# Side-chain substitutions in a minibinder against a Pseudomonadota toxin

A strand tyrosine, able both to pack with its ring and to hydrogen-bond with its hydroxyl, marks the binding site on the target, a toxin from Pseudomonadota. All structures here are predicted, and every binding outcome is computed from their interfaces rather than measured.

Target sequence: MSGRYRLTLKAADDLKAINDYTARIWGNEQRRKYLGEMRQRFRWLADHPRLGRERPELRENCYSYPQGEHMIFYAIRSADIEILAVIHNRSLPDFLKR

Starting minibinder, 79 residues: DIEEFYEEIKKAAGKKGIYMAIGAYLHLQNIEYLKKKGLLSKKAKKQIIENGKPYIKFLKKISKELAKKYKEYIEKLLE

That tyrosine is target Y65. In binder helix 3, N51 hydrogen-bonds to it and to target R41, while Q47 lies against target W44 and Y55 meets target G68. In binder helix 2, Y19, M20 and I22 cover the area around target E69 and N89, L26 rests on target P66 and M71, and Y33 reaches target R53 and E54. Each design is made from the running best, initially this starting sequence.

(1) Following Y55L, the complex is predicted to be far less stable. Binder Y55 rests on target G68 and hydrogen-bonds to its backbone, whereas the leucine variant cannot be placed reliably. Glycine leaves the backbone of this loop exposed, and a broad aromatic side chain probably covers it better than a shorter, branched one.

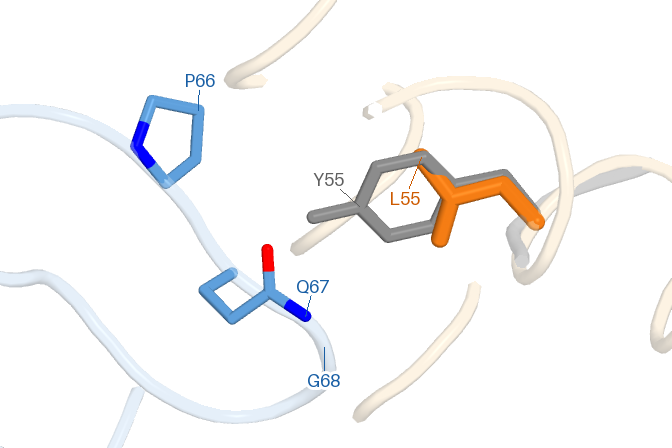
Y55L laid onto the earlier pose, with the old side chain gray, the new one orange and target P66, Q67 and G68 blue. Only one of the repeated predictions is pictured each time, with dashes for its possible hydrogen bonds; the text follows the consensus of the predictions, so the two can differ.

(2) For L26E/Q47L/N51E, the computed verdict is a severely impaired binder. No dependable pose remains to replace the contacts of binder L26 with target P66 and M71, Q47 with target W44, and N51 with target R41 and Y65. Both helices acquire a negative charge, but this design alone cannot show which substitution is responsible.

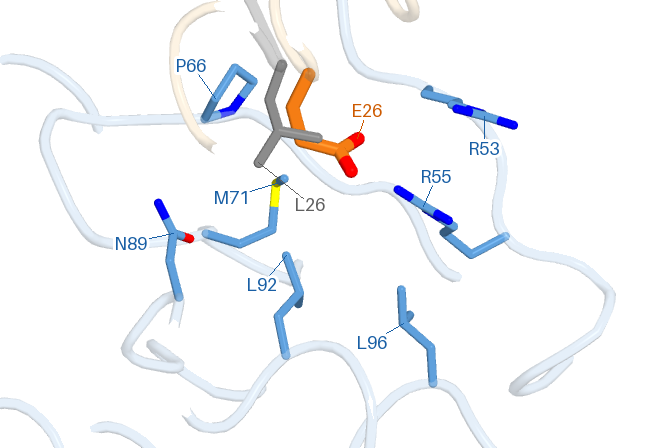
L26E, with nearby target residues including R53, R55, P66 and M71.

(3) Y33F appears highly detrimental to predicted binding. Binder Y33 lies along target R53 and hydrogen-bonds to the backbone of target E54. Phenylalanine keeps the ring but lacks the hydroxyl, and the binder's position becomes uncertain, suggesting that a polar group is useful beside this charged loop.

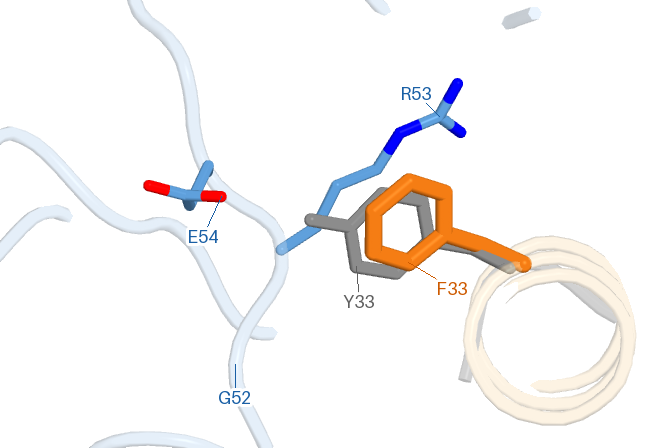
Y33F laid onto the earlier pose, beside target G52, R53 and E54.

(4) L26E is predicted to make the binder far more potent than the running best. Glutamate keeps leucine's packing against target P66 and M71. Elsewhere, binder N30 gains hydrogen bonds to the backbone of target L51 and R53, and binder Y33 adds a hydrogen bond to target E54. The carboxylate may suit the nearby target R53 and R55, although no salt bridge appears. L26E is carried forward.

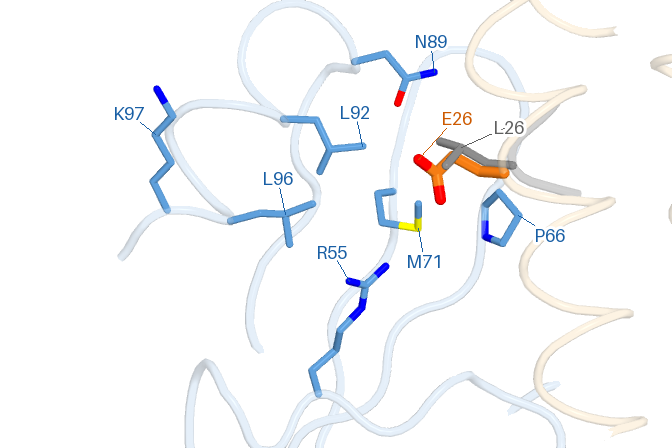
L26E, with target R55, P66, M71 and N89 among the residues drawn.

(5) With Y33H, predicted affinity is about maintained. Histidine still packs against target R53 and E54 and bonds to the E54 backbone. The additional hydrogen bond to E54 is lost, while binder E26 gains a salt bridge to target R53. A smaller polar ring seems adequate, but the running best keeps Y33.

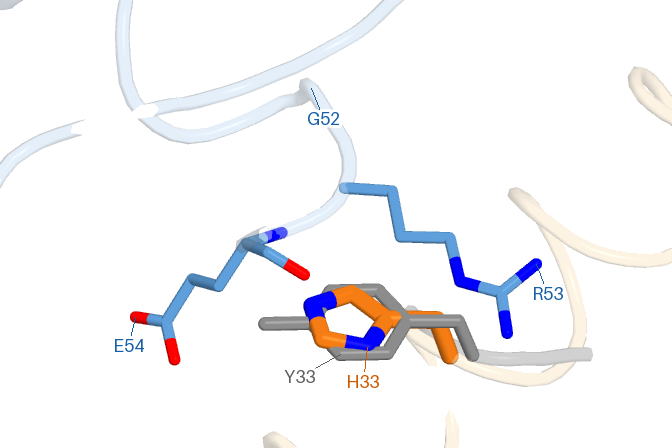
Y33H beside target G52, R53 and E54.

(6) Following I48F, the modelled complex is about equally stable. Binder I48 only grazes target Y65, whereas the larger phenylalanine settles against target L51 and Y65, and binder Q47 also reaches L51. Binder Y33 and Y55 lose their hydrogen bonds to the target backbone, which may offset the added packing. The substitution is not adopted here.

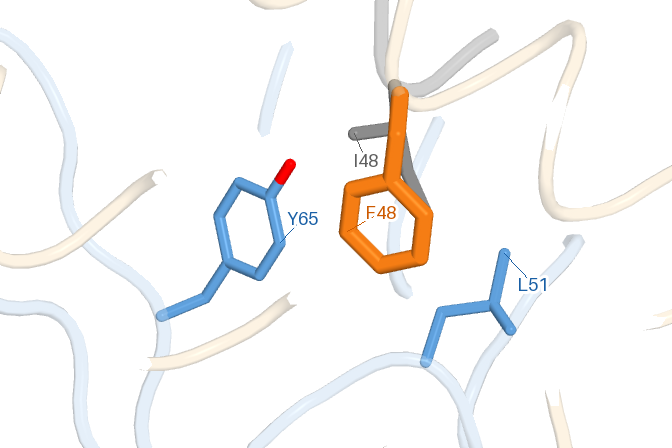
I48F with target L51 and Y65.

(7) For I22S/H27L/Y55T, the predicted verdict is a greatly impaired binder. Binder S22 retains contact with target N89, and L27 packs against target Y65 and P66, which histidine only brushed. Binder T55, however, loses the hydrogen bond to target G68 and has no lasting contact. Removal of that ring is a plausible cause, consistent with design 1, though it is not isolated.

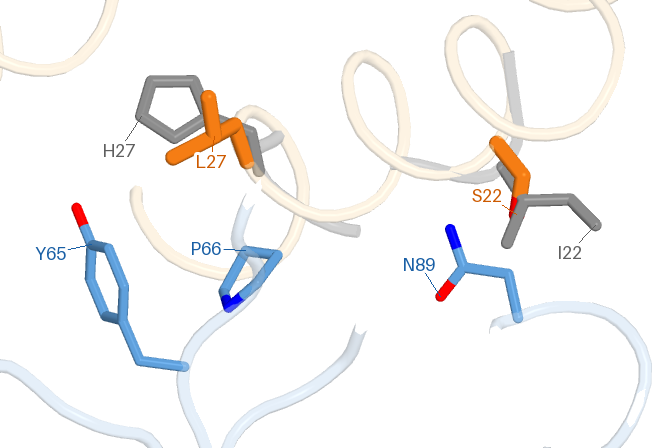
H27L and I22S with target Y65, P66 and N89.

(8) Y55L, now in the presence of binder E26, appears strongly detrimental to modelled binding. Leucine's side chain cannot reproduce tyrosine's hydrogen bond to the backbone of target G68, and again no reliable pose emerges. The gain in helix 2 does not seem to compensate for losing a large ring in helix 3.

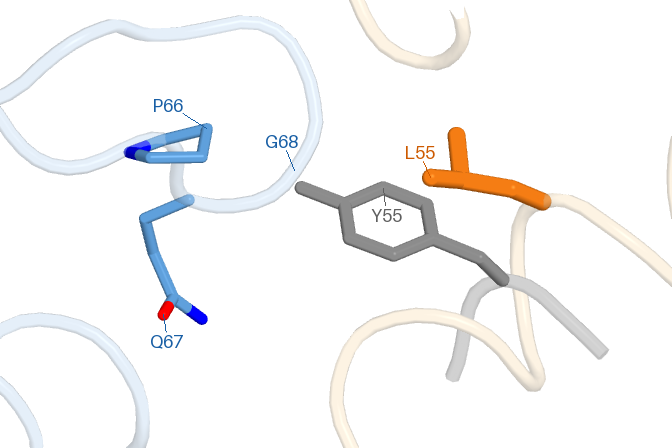
Y55L near target P66, Q67 and G68.

(9) Q29A/Q47L/I48F is expected to leave the binder about as potent as the running best. Binder position 29 hardly reaches target R53 with either side chain. Binder L47 keeps the packing against target W44 and H48 but gives up the hydrogen bond to H48, while F48 again meets target L51 and Y65. Binder Y33 loses its bond to the target E54 backbone, and N51 its packing against target R41. Gains and losses seem to balance, and none of the substitutions is kept.

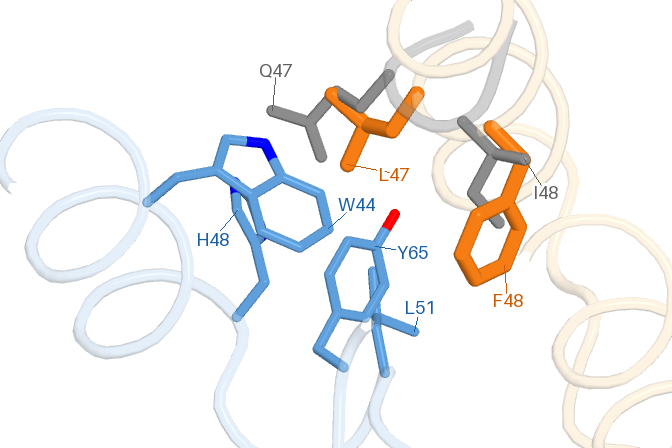
Q47L and I48F with target W44, H48, L51 and Y65.

(10) With N51E alone, predicted affinity worsens sharply. Binder N51 hydrogen-bonds to target R41 and Y65, but the glutamate variant has no trustworthy placement. An acid might seem a natural partner for arginine, yet the longer, charged side chain probably fits this spot poorly. This substitution could also account for the outcome of design 2.

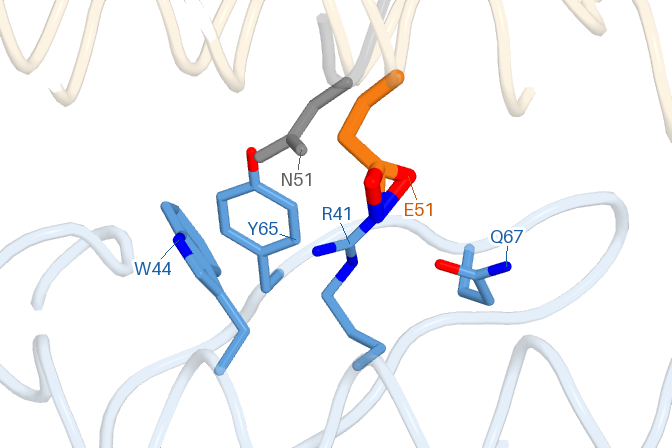
N51E with target R41, W44, Y65 and Q67.

(11) Following M20K/Y33W/L39G, the predicted complex is far less stable. The binder adopts a different pose, in which position 33 leaves target R53 and E54 for target K10, F73, L84, A85 and I87. Binder K20 lacks methionine's contacts with target G68 and E69, and loop position 39 skims target E57 instead of R50 and L51. The new contacts reflect the displacement and do not identify its cause.

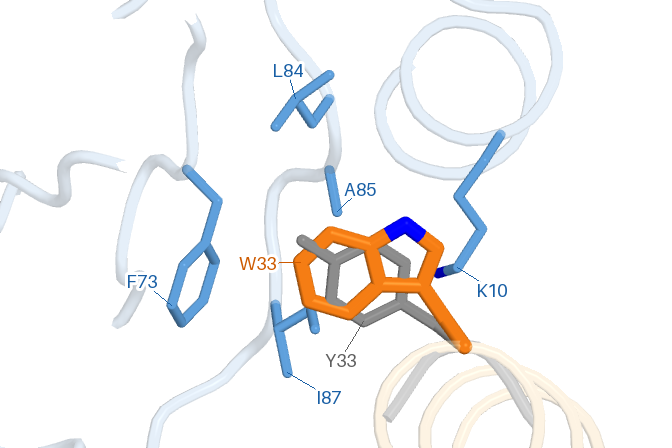
Y33W, with the old binder laid onto the new pose, near target K10, F73, L84, A85 and I87.

(12) For I22T/L39I/N51Q, the computed verdict is an impaired binder. Binder T22 stays on target N89, and I39 makes fuller contact with target L51. Binder Q51 packs against target R41, W44 and Y65 and keeps the hydrogen bond to Y65, but loses that to R41. Binder N30 gains contact with target P66, while its bond to target L51 disappears, as does the packing of binder A44 there. Glutamine's extra length may disturb the fit, although the other substitutions could contribute.

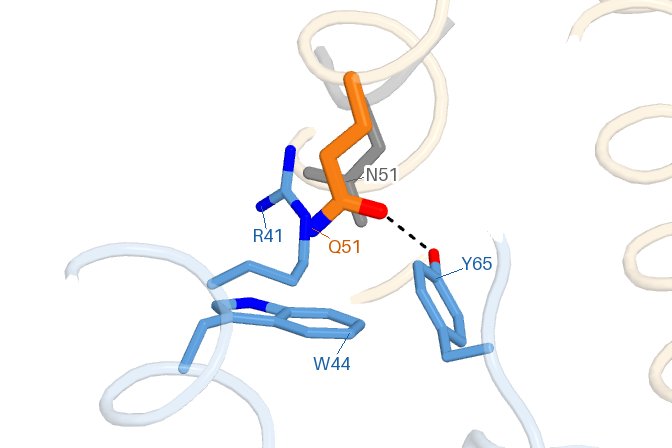
N51Q with target R41, W44 and Y65.

(13) H27F/I48F/Y55W appears beneficial to predicted binding. Binder F27 and F48 turn glancing contacts with target Y65 into packing, and F48 also covers target L51. Binder W55 trades the backbone hydrogen bond for contact across target P66, Q67 and G68. Binder N30 and Q47 gain packing against target G52 and L51 respectively, while binder Y33 loses its bond to the target E54 backbone and N51 its packing against target R41. Broader aromatic coverage plausibly outweighs these losses. I48F alone was neutral, so the gain presumably requires at least one of its partners. All three are carried forward.

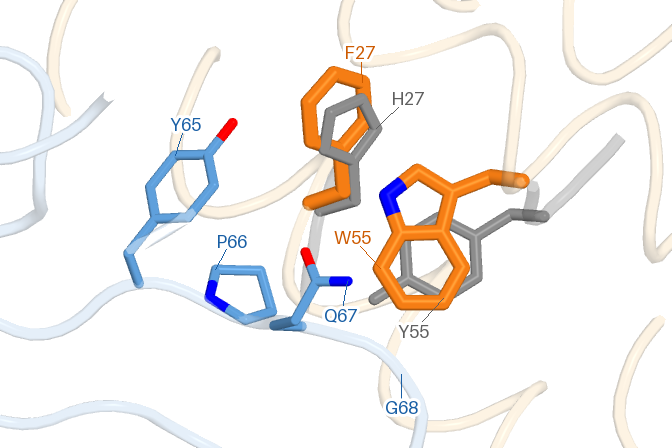
Y55W and H27F with target Y65, P66, Q67 and G68.

(14) Y33D/K35R/Q47L is predicted to leave potency near that of the running best. Binder D33 touches target R53 but no longer E54, L47 retains target W44 and H48 without the hydrogen bond to W44 or the contact with target L51, and position 35 stays off the interface. Binder F48 also slips off target Y65. New salt bridges, from binder E26 to target R53 and binder K37 to target E54, may compensate. The running best is unchanged.

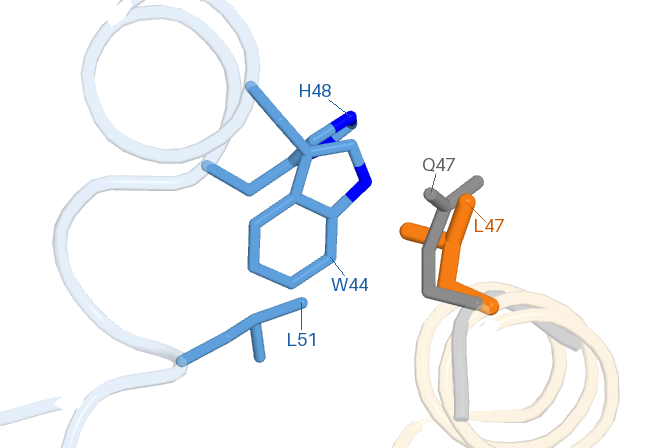
Q47L with target W44, H48 and L51.

(15) With I22K, computed affinity is essentially maintained. Lysine lies against target N89 as isoleucine does, and as serine and threonine did in earlier designs. This contact seems to ask little of side-chain chemistry, and the running best retains I22.

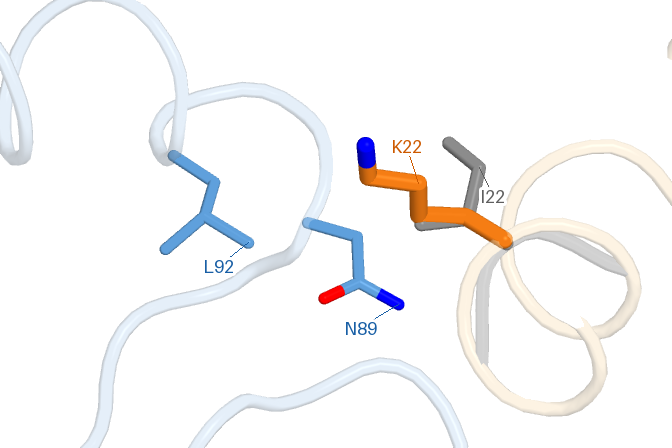
I22K with target N89 and L92.

(16) Following E26Q/N30V/Q47H, the modelled complex is much less stable. The binder shifts to another pose, with Q26 bonding to target D14 and the V86 backbone, V30 resting on target I87, and H47 leaving target W44 for R90, L92 and P93. Valine cannot make the side-chain bonds of binder N30 to the backbone of target L51 and R53, and glutamine removes the charge introduced in design 4. Either loss could matter, but none of the substitutions is tested separately.

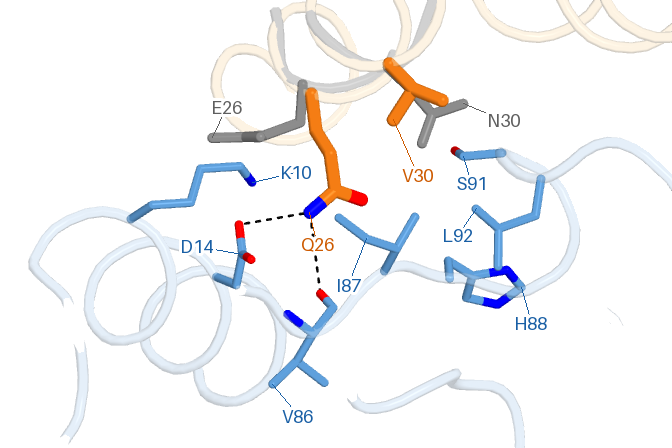
E26Q and N30V, with the old binder laid onto the new pose, near target residues including D14, V86 and I87.

(17) For Y19N, the predicted verdict is a roughly equivalent binder. Asparagine keeps the packing against target E69 and H88 and the main-chain hydrogen bond to target N89. It exchanges packing against target N89 and R90 for hydrogen bonds to H88 and the R90 backbone, and binder K57 no longer sits near the like charge of target K33. Polar contacts apparently stand in for the ring, but Y19 is retained.

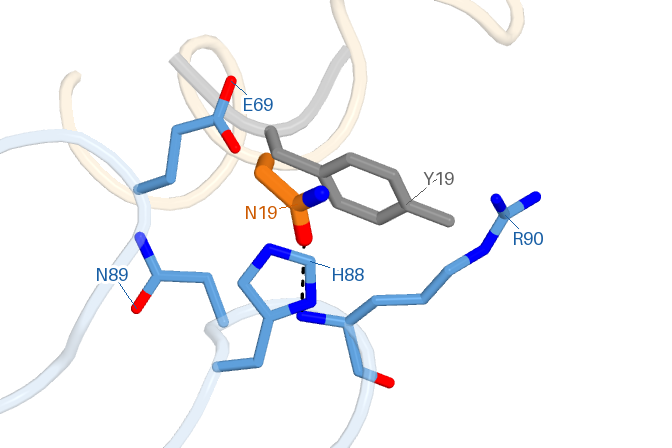
Y19N with target E69, H88, N89 and R90.

(18) Y19L/Q47N/N51F appears very detrimental to computed binding. The variant cannot be positioned with confidence, so its contacts are unknown. Binder L19 removes the ring beside target H88, N47 shortens the reach toward target W44, and F51 cannot hydrogen-bond to target R41 or Y65. Harm at binder position 51 would agree with designs 10 and 12, but remains an inference.

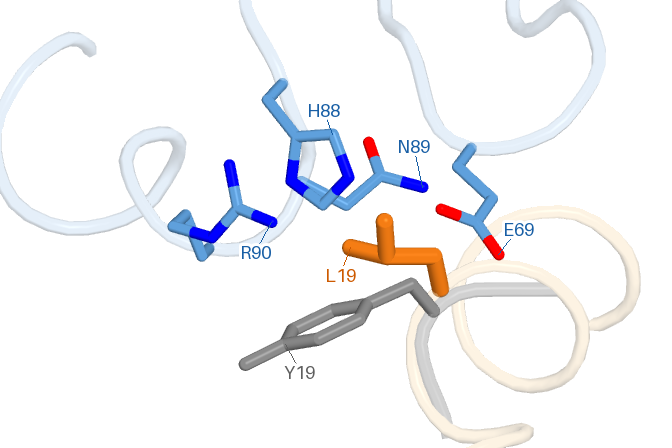
Y19L laid onto the earlier pose, beside target E69, H88, N89 and R90.

(19) Y19Q/E26K/Y33F is expected to render the binder far less potent than the running best. No credible pose results. Binder Q19 replaces the ring that covered target H88 and its neighbours, K26 would bring a positive charge near target R53 and R55, and F33 repeats the hydroxyl removal of design 3. The latter two are plausible causes, though their effects cannot be separated.

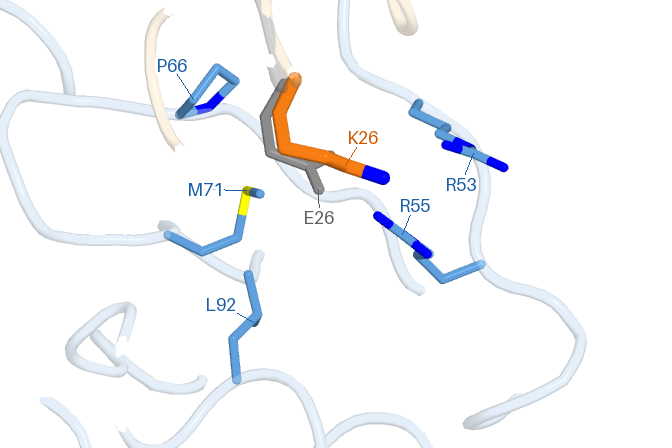
E26K laid onto the earlier pose, near target R53, R55, P66, M71 and L92.

The overall best is design 13, which carries L26E/H27F/I48F/Y55W relative to the start. It is predicted to bind far better than the starting minibinder, and its interface is modelled with confidence.

Final sequence: DIEEFYEEIKKAAGKKGIYMAIGAYEFLQNIEYLKKKGLLSKKAKKQFIENGKPWIKFLKKISKELAKKYKEYIEKLLE

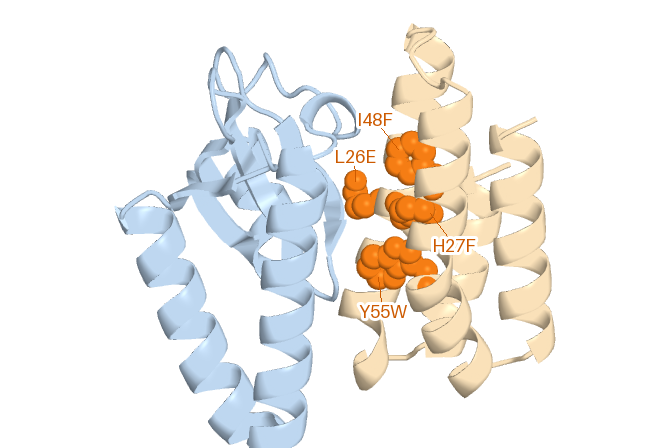
The final complex, with the target pale blue, the binder pale orange and the side chains that differ from the start as orange spheres.

Against this target, the predictions favor a polar stretch of helix 2 beside an aromatic patch. Binder position 26 does best as glutamate, which packs against target P66 and M71 near the arginines of the adjoining loop. Asparagines at binder positions 30 and 51 supply hydrogen bonds, the first to the backbone of target L51 and R53 and the second to target R41 and Y65. Position 33 suits tyrosine or histidine, and accepts aspartate in one combination. Position 55 favors tyrosine or tryptophan over target G68, and the best result pairs tryptophan with phenylalanines at binder positions 27 and 48 around target Y65.

Binder positions 19, 22 and 47 are more permissive, accepting asparagine, lysine and, alongside other substitutions, leucine respectively. The predictions disfavor a smaller non-aromatic residue at position 55 and phenylalanine at position 33, and every design that replaces binder N51 fares worse. Neutralizing or reversing the charge of binder E26, replacing N30 and placing tryptophan at position 33 also look unfavorable, though these are tested only in combination.